Shaping a nanobody against an ABM domain-containing protein

A tyrosine on one of the target's helices marks this site, where a helical face meets neighboring strands. The target is an ABM domain-containing protein from a Marinimicrobia bacterium, and the binder is a nanobody. All structures and outcomes here come from computation, and none from experiment.

Target sequence: MALANTPKPPYYAVIFTSQHTGKEKEEYGRTSAKMVDLANKQPGFLGVDSVRDESGKGITSVYWKDKESIDAWRNHPKHKKVKKRGRAIWYENYFLRIAKVEKDYGKI

Starting nanobody: QVQLVESGGGLVQAEGSLRLSCLVSGDVSNMYLIGWYRQAPGKQREFVARIDFFGLIDYADSVRGRFTISKDNSKKTLYLQMGSLQPEDTAVYYCRLYSGDEYWGQGTQVTVSS

Structure prediction before any mutation:
Amino acid sequence: MALANTPKPPYYAVIFTSQHTGKEKEEYGRTSAKMVDLANKQPGFLGVDSVRDESGKGITSVYWKDKESIDAWRNHPKHKKVKKRGRAIWYENYFLRIAKVEKDYGKI
Amino acid sequence: QVQLVESGGGLVQAEGSLRLSCLVSGDVSNMYLIGWYRQAPGKQREFVARIDFFGLIDYADSVRGRFTISKDNSKKTLYLQMGSLQPEDTAVYYCRLYSGDEYWGQGTQVTVSS
Repeated sequence: MALANTPKPPYYAVIFTSQHTGKEKEEYGRTSAKMVDLANKQPGFLGVDSVRDESGKGITSVYWKDKESIDAWRNHPKHKKVKKRGRAIWYENYFLRIAKVEKDYGKI
Repeated sequence: QVQLVESGGGLVQAEGSLRLSCLVSGDVSNMYLIGWYRQAPGKQREFVARIDFFGLIDYADSVRGRFTISKDNSKKTLYLQMGSLQPEDTAVYYCRLYSGDEYWGQGTQVTVSS
């Protein structure tokens, strides 16, 4: 997965940290791929960065144009259903942070 | 049009090693789910290894500890490092990509002689 190439700030980052249970890895992989594809088609989606180590600990940052886009995605029926399954089966622990990105720089 | 091209197959003696590559080309924006499958003569295609979008790796039990999957997103390339190869690893190895649609490569032959 290539590094996200976001537009100039400001924009928002939704940072999801989690510990995967190791359960249902194939179903998780297919479902998560479908959700990223759906998110990529949502208004205000700007990109995503994600890593997960061999122990199942991971960080995913999803970038959005504005808070309205984040709220719309949070309330999307398909996303809500998948999140419920994640809480029940796929994630042992997780935490979500929403931050405004006021500056960025680097080499992409 | 998306194309997957495998390379790195060949003939190798038992206990040997090979490294397979899969180059993803064409109009693809994200490699959401990518992995390796194999098909031996007279058998059904079977799962070998997979990396999902979030980086979670899974292996078939038969190859765990001997094979290592990795990817390079900047080069759009998937790798399979195969060690401690045995005759039962002889198969055509296929690269598989999910990126909104499902894509398969044409395969690369791996032959392990005793």

Numbering runs sequentially along each chain and follows no antibody scheme. The landmark tyrosine is target Tyr28, and the binder's CDR2 loop meets it with Asp52, Phe54 and Leu56. Further along the helix, CDR1 lies against target Gly29, Arg30, Ala33, Val36 and Asp37, while CDR3 reaches Ala33. Each variant is built on the incumbent, the best design up to that point, and compared with it. Substitutions always refer to the binder.

1. Leu56→Gly in CDR2, with Glu102→Asp in CDR3, scores far below the incumbent. Leu56 rests against target His20, Lys25, Tyr28 and Arg52, whereas Glu102 has no stable partner. The variant cannot be placed on the target with confidence. Losing the leucine side chain is the likelier cause, although the pair does not separate the two effects.

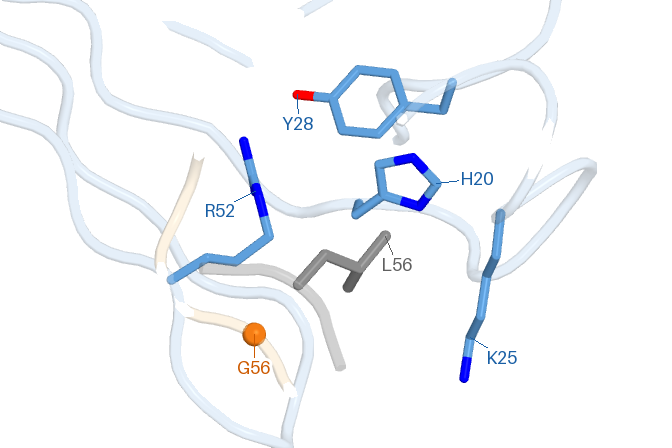
Leu56→Gly beside target His20, Lys25, Tyr28 and Arg52, with the old side chain in gray, the new residue in orange and target residues in blue. Dashes in these pictures mark polar contacts in a single prediction; the text counts only contacts that most of the models share.

2. Phe53→Leu in CDR2 and Tyr98→Gln in CDR3 together are computed to be strongly unfavorable. In the incumbent, Phe53 covers target Met1, Val36 and Val48, and Tyr98 leans on target Ala33. No reliable binding arrangement emerges for the variant. Each substitution removes a flat ring from a nonpolar contact, so either could be responsible.

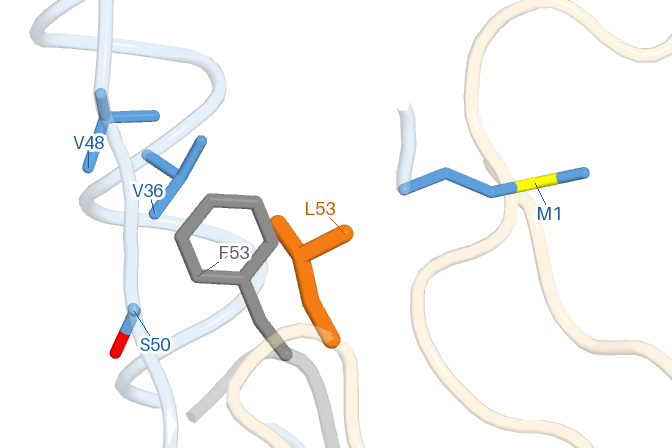
Phe53→Leu with target Met1, Val36, Val48 and Ser50.

3. Phe53→Tyr alone gives a poorer predicted binder. The ring survives and only a hydroxyl is added, yet the modelled placement becomes uncertain. A plausible reading is that the greasy patch of target Met1, Val36 and Val48 offers too little to repay a polar group for giving up water.

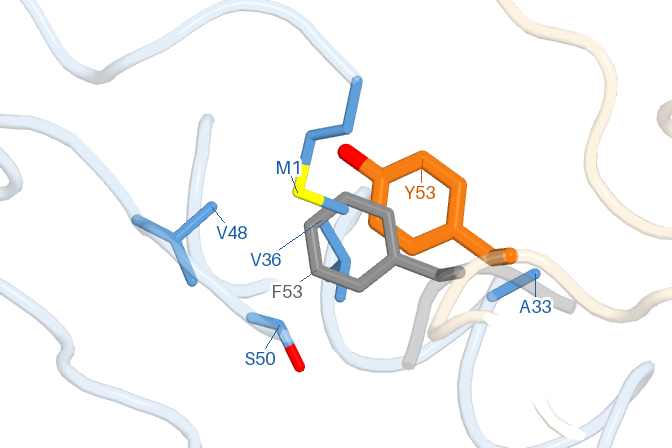
Phe53→Tyr with target Met1, Ala33, Val36, Val48 and Ser50.

4. Tyr32→Trp, in CDR1, is predicted to diminish binding. The tyrosine lies along target Ala33, Val36 and Asp37, and with tryptophan there is no dependable model of the complex. Being aromatic appears not to be enough here, perhaps because the broader indole fits this stretch of helix less well.

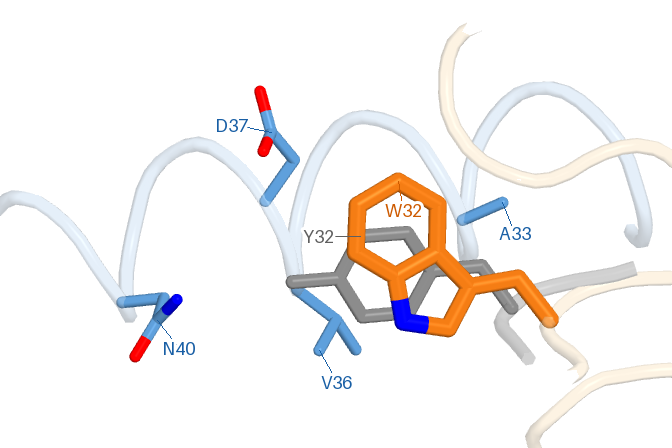
Tyr32→Trp with target Ala33, Val36, Asp37 and Asn40.

5. Tyr32→Glu also scores below the incumbent. Its contacts cannot be read, because its position on the target is uncertain. Glutamate would take the ring away from target Ala33 and Val36 and bring a negative charge near target Asp37, both likely costs.

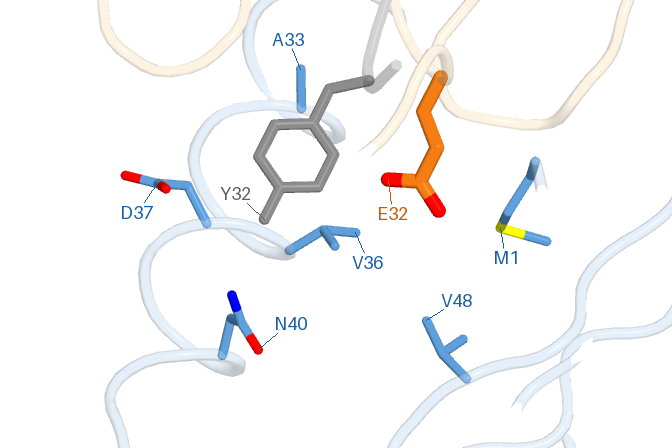
Tyr32→Glu, superposed on the earlier design's pose, with target Ala33, Val36, Asp37 and Asn40.

6. Asp52→Arg plus Phe54→Tyr, both in CDR2, makes a much poorer predicted binder. The binder's Asp52 sits against target Tyr28 and Gly29. Phe54 nestles among target Tyr28, Ser32, Val36, Ser50 and Thr60, and its backbone hydrogen bonds to that of target Arg52. The variant finds no convincing fit. Both replacements are larger, so crowding is a possible explanation.

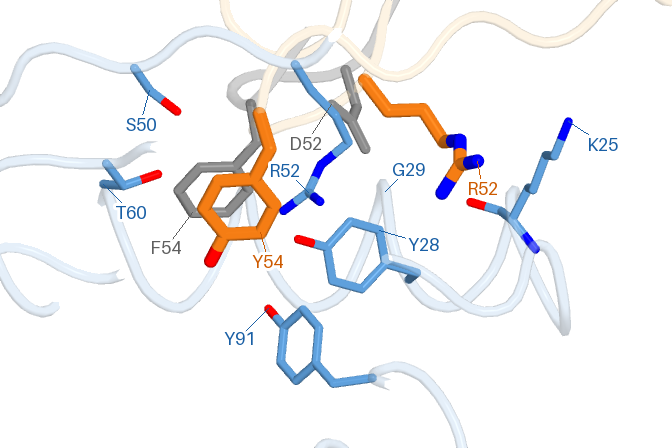
Phe54→Tyr and Asp52→Arg, superposed on the earlier design's pose, with target Tyr28, Gly29, Ser50, Arg52 and Thr60.

7. With Phe54→His and Tyr98→Glu, the design scores well below the incumbent. Again no trustworthy complex results. Histidine puts a smaller, polar ring in the pocket beside target Tyr28, while glutamate replaces the ring on target Ala33 with a charge. The pair cannot tell us whether polarity at position 54 is itself a problem.

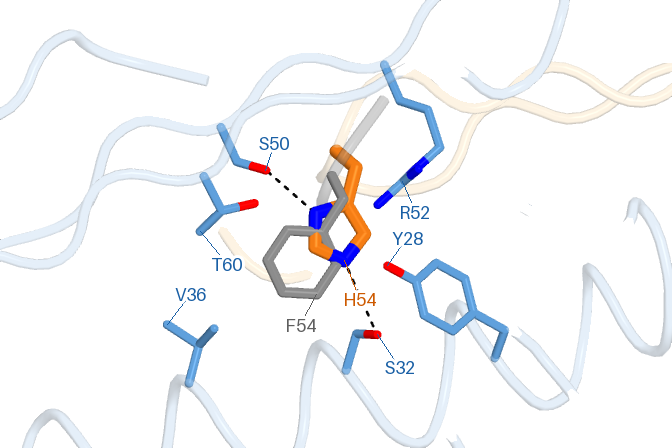
Phe54→His with target Tyr28, Ser32, Val36, Ser50, Arg52 and Thr60.

8. Combining Asp52→Gly and Leu56→Asp is predicted to diminish binding sharply. Both original side chains touch target Tyr28, and without them the nanobody has no well-defined placement. Aspartate might seem a match for target Lys25 and Arg52, but it cannot cover their long aliphatic stems as leucine can. The added glycine may also loosen the loop.

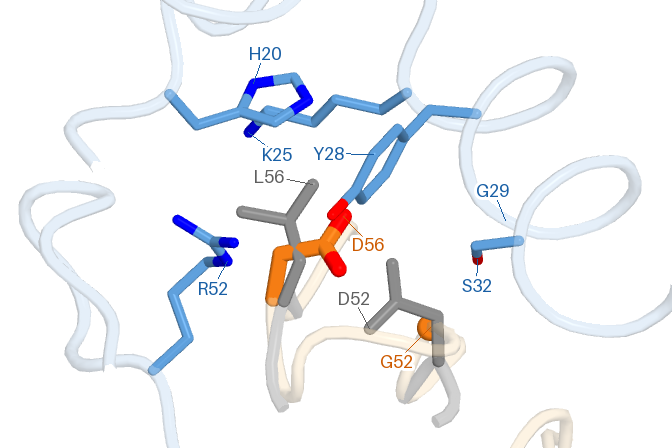
Leu56→Asp and Asp52→Gly, superposed on the earlier design's pose, with target His20, Lys25, Tyr28, Gly29 and Arg52.

9. Gly55→Leu, in CDR2, is computed to be favorable and becomes the incumbent. Glycine only grazes target Arg52, and leucine extends that light touch to Ser50 and Val51 on the same strand. Elsewhere, binder Tyr98 gains target Arg30 and binder Tyr32 loses target Asp37. Binder Phe54 keeps a hydrogen bond to target Arg52, though no longer backbone to backbone. Such modest changes do not clearly explain the gain.

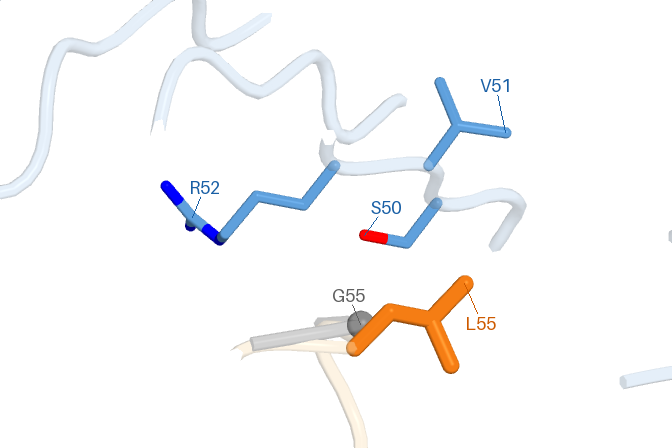
Gly55→Leu with target Ser50, Val51 and Arg52.

10. Phe54→Gln together with Leu56→Trp is predicted to boost binding, and both are carried forward. Where phenylalanine mainly packed, Gln54 hydrogen bonds to target Tyr28, Ser50, Arg52 and Thr60, lies along Ser50 to Arg52, and restores the backbone pairing with Arg52. The pocket is rich in hydroxyl groups, which suit an amide that can both donate and accept hydrogen bonds.

Trp56 keeps the leucine's partners, adds target Gly56 and hydrogen bonds to the backbone of target Asp53. Binder Tyr37, in the framework, gains a hydrogen bond to target Glu26, while binder Asp52 leaves target Tyr28 and Gly29. The credit belongs to the pair.

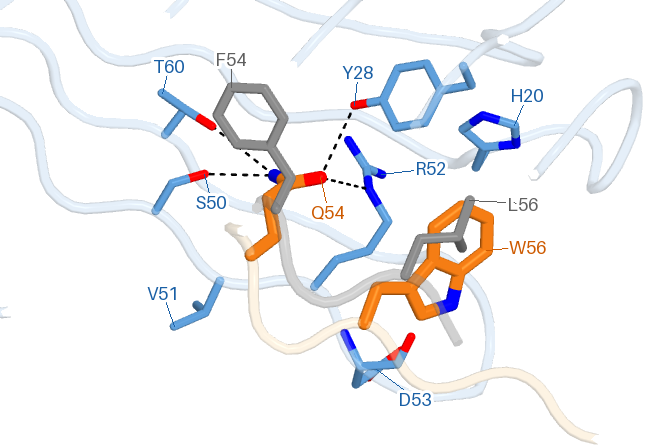
Phe54→Gln and Leu56→Trp with target His20, Tyr28, Ser50, Val51, Arg52, Asp53 and Thr60.

11. Leu55→Val with Tyr98→Phe scores below the incumbent. Valine brushes target Arg52 just as leucine does. Phe98 retains the tyrosine's contacts with target Arg30 and Lys34 and even adds Ala33, so the contacts leave the decline unexplained. The missing hydroxyl could matter, as could a β-branched residue in the CDR2 turn.

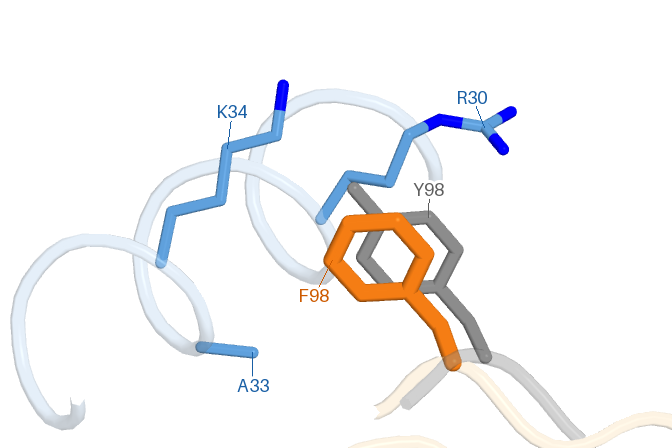
Tyr98→Phe with target Arg30, Ala33 and Lys34.

12. Phe53→Glu and Gln54→Asp yield a far poorer predicted binder. The complex can no longer be modelled with confidence. Glutamate would put a charge where Phe53 covers target Met1, Ser32, Val36 and Ser50. Aspartate is shorter than glutamine and its side chain cannot donate hydrogen bonds, so it probably fails to reproduce the network around target Tyr28 and Thr60.

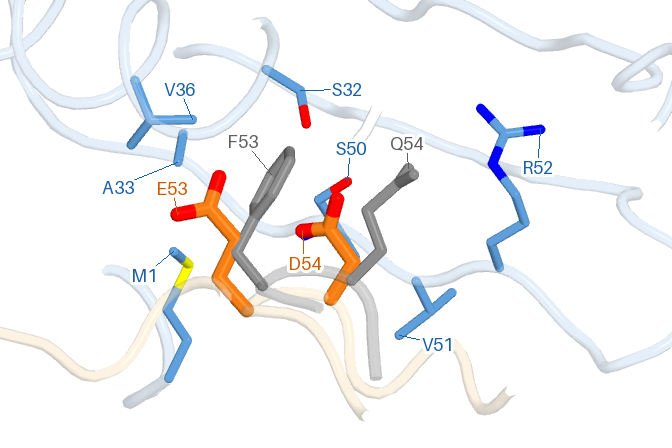
Gln54→Asp and Phe53→Glu, superposed on the earlier design's pose, with target Met1, Ser32, Val36, Ser50 and Arg52.

13. Tyr32→Asn is computed to be unfavorable. Tyrosine presses against target Ala33, Val36 and Asp37, whereas asparagine only skims Met1, Val36 and Asp37. Taken with the tryptophan and glutamate variants, this suggests that the helix prefers a ring of about tyrosine's size and shape.

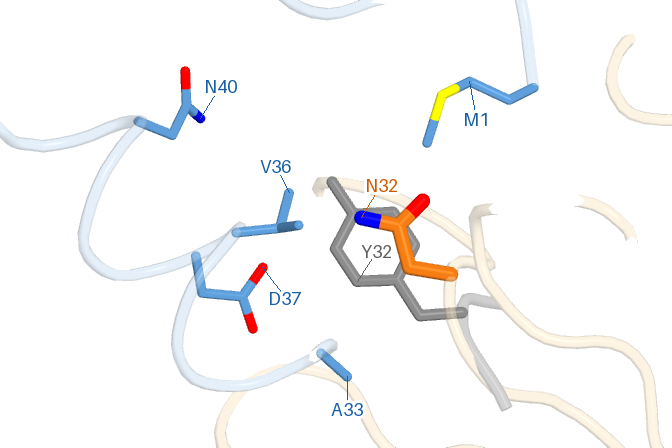
Tyr32→Asn with target Met1, Ala33, Val36, Asp37 and Asn40.

14. Arg96→Leu and Gly100→Ser, both in CDR3, score above the incumbent and replace it. Arg96 forms a salt bridge with target Glu26 but also sits near the like charge of target Arg30. Leucine gives up both and has no lasting target contact. Ser100 hydrogen bonds to target Asp37 and Lys41, where glycine had no steady partner.

Among the binder's other residues, Tyr32 gains a hydrogen bond to target Asn40, Phe47 settles against target Glu26, and Arg50 shifts from Glu26 to the backbone of target Lys25. Relief of repulsion and the new serine bonds may both contribute.

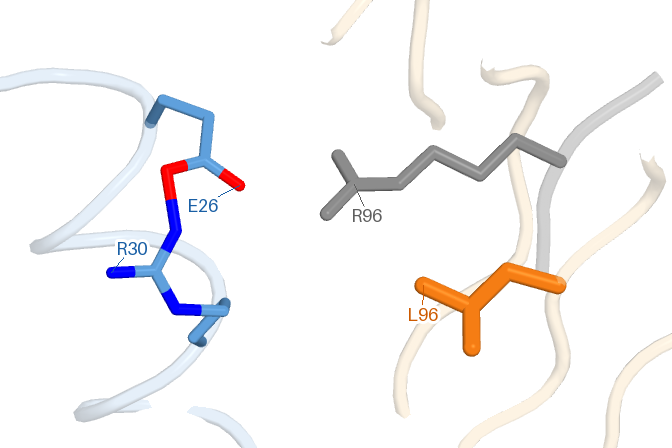
Arg96→Leu with target Glu26 and Arg30.

15. Phe53→Tyr paired with Leu96→Arg is predicted to diminish binding greatly. Tyr53 keeps most of the phenylalanine's contacts but loses target Ala33. Arg96 recovers its salt bridge to target Glu26, and binder Arg50 forms one too, while binder Phe47 loses that residue. Added salt bridges evidently do not ensure a better design. Since Tyr53 is already unfavorable alone in variant 3, the arginine's share remains unknown.

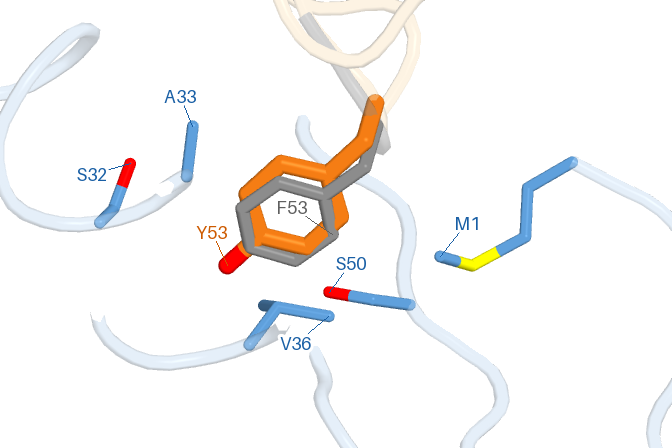
Phe53→Tyr with target Met1, Ser32, Ala33, Val36 and Ser50.

16. Tyr32→His with Tyr98→Thr scores far below the incumbent. His32 stays on target Ala33 and Val36 and hydrogen bonds to Asp37, but loses Met1 and the bond to Asn40. Tyr98 by now lies across target Ala33, Lys34 and Asp37 and hydrogen bonds to Asp37, whereas threonine scarcely reaches Ala33. Shortening both side chains probably leaves too much of the helix uncovered.

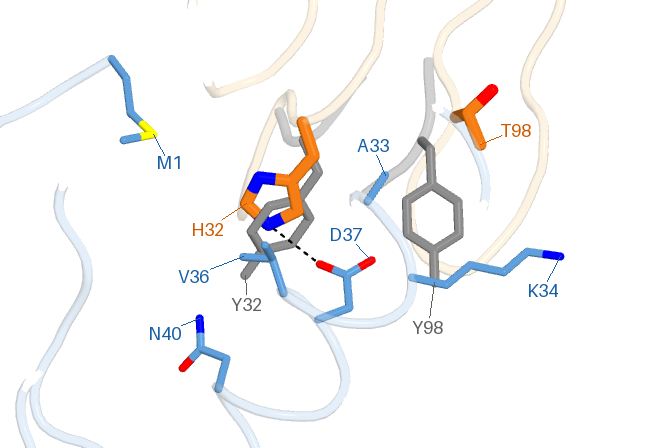
Tyr32→His and Tyr98→Thr with target Met1, Ala33, Lys34, Val36, Asp37 and Asn40.

17. Gln54→Phe and Trp56→Leu, which restore the starting residues, are computed to be highly unfavorable. Phe54 packs against target Tyr28, Ser32, Val36 and Thr60 and keeps a backbone bond to Arg52, but the glutamine's side-chain hydrogen bonds disappear. Leu56 loses target Gly56 and the bond to Asp53. This mirrors variant 10 and supports the pair's value without separating its members.

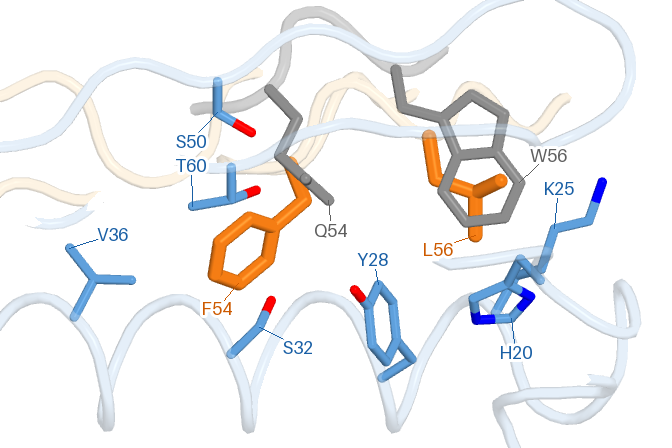
Gln54→Phe and Trp56→Leu with target His20, Lys25, Tyr28, Ser32, Val36, Ser50 and Thr60.

The best design overall is variant 14, which carries Phe54→Gln, Gly55→Leu, Leu56→Trp, Arg96→Leu and Gly100→Ser. It is a far better predicted binder than the starting nanobody, although its modelled interface is only moderately certain.

Final nanobody: QVQLVESGGGLVQAEGSLRLSCLVSGDVSNMYLIGWYRQAPGKQREFVARIDFQLWIDYADSVRGRFTISKDNSKKTLYLQMGSLQPEDTAVYYCLLYSSDEYWGQGTQVTVSS

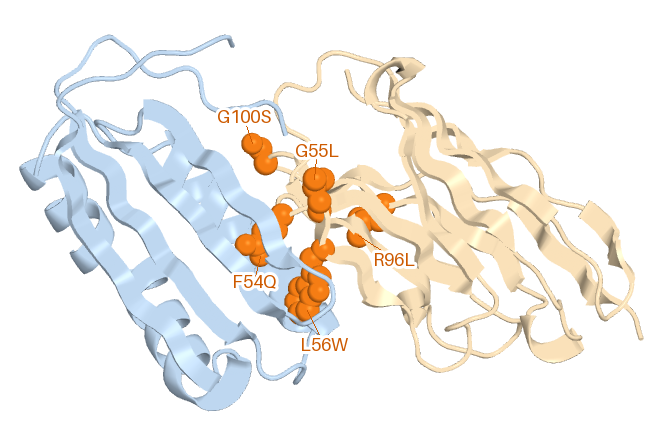
The whole final complex, with the target in pale blue, the binder in pale orange and side chains that differ from the start as orange spheres.

Against this target, the predictions favor a CDR2 that mixes polar and nonpolar contacts. Binder position 54 does well with a neutral amide that reaches target Tyr28, Ser50, Arg52 and Thr60, paired with tryptophan at 56 against target His20, Lys25, Tyr28 and Arg52. Position 53 prefers phenylalanine over target Met1 and Val36, and position 55 prefers leucine to glycine.

Along the helix, the predictions favor tyrosines at binder positions 32 and 98, whose rings cover the region around target Ala33 and whose hydroxyls can reach polar neighbors such as Asp37 and Asn40. They also favor a small hydroxyl side chain at 100, facing target Asp37 and Lys41, together with an uncharged residue at 96.

The clearest things to avoid are a hydroxyl on the ring at binder position 53 and a bulkier, smaller or acidic replacement for Tyr32. Acidic residues at 53, 54, 56 or 98, and glycine at 52 or 56, are also suspect, though that evidence comes only from paired substitutions.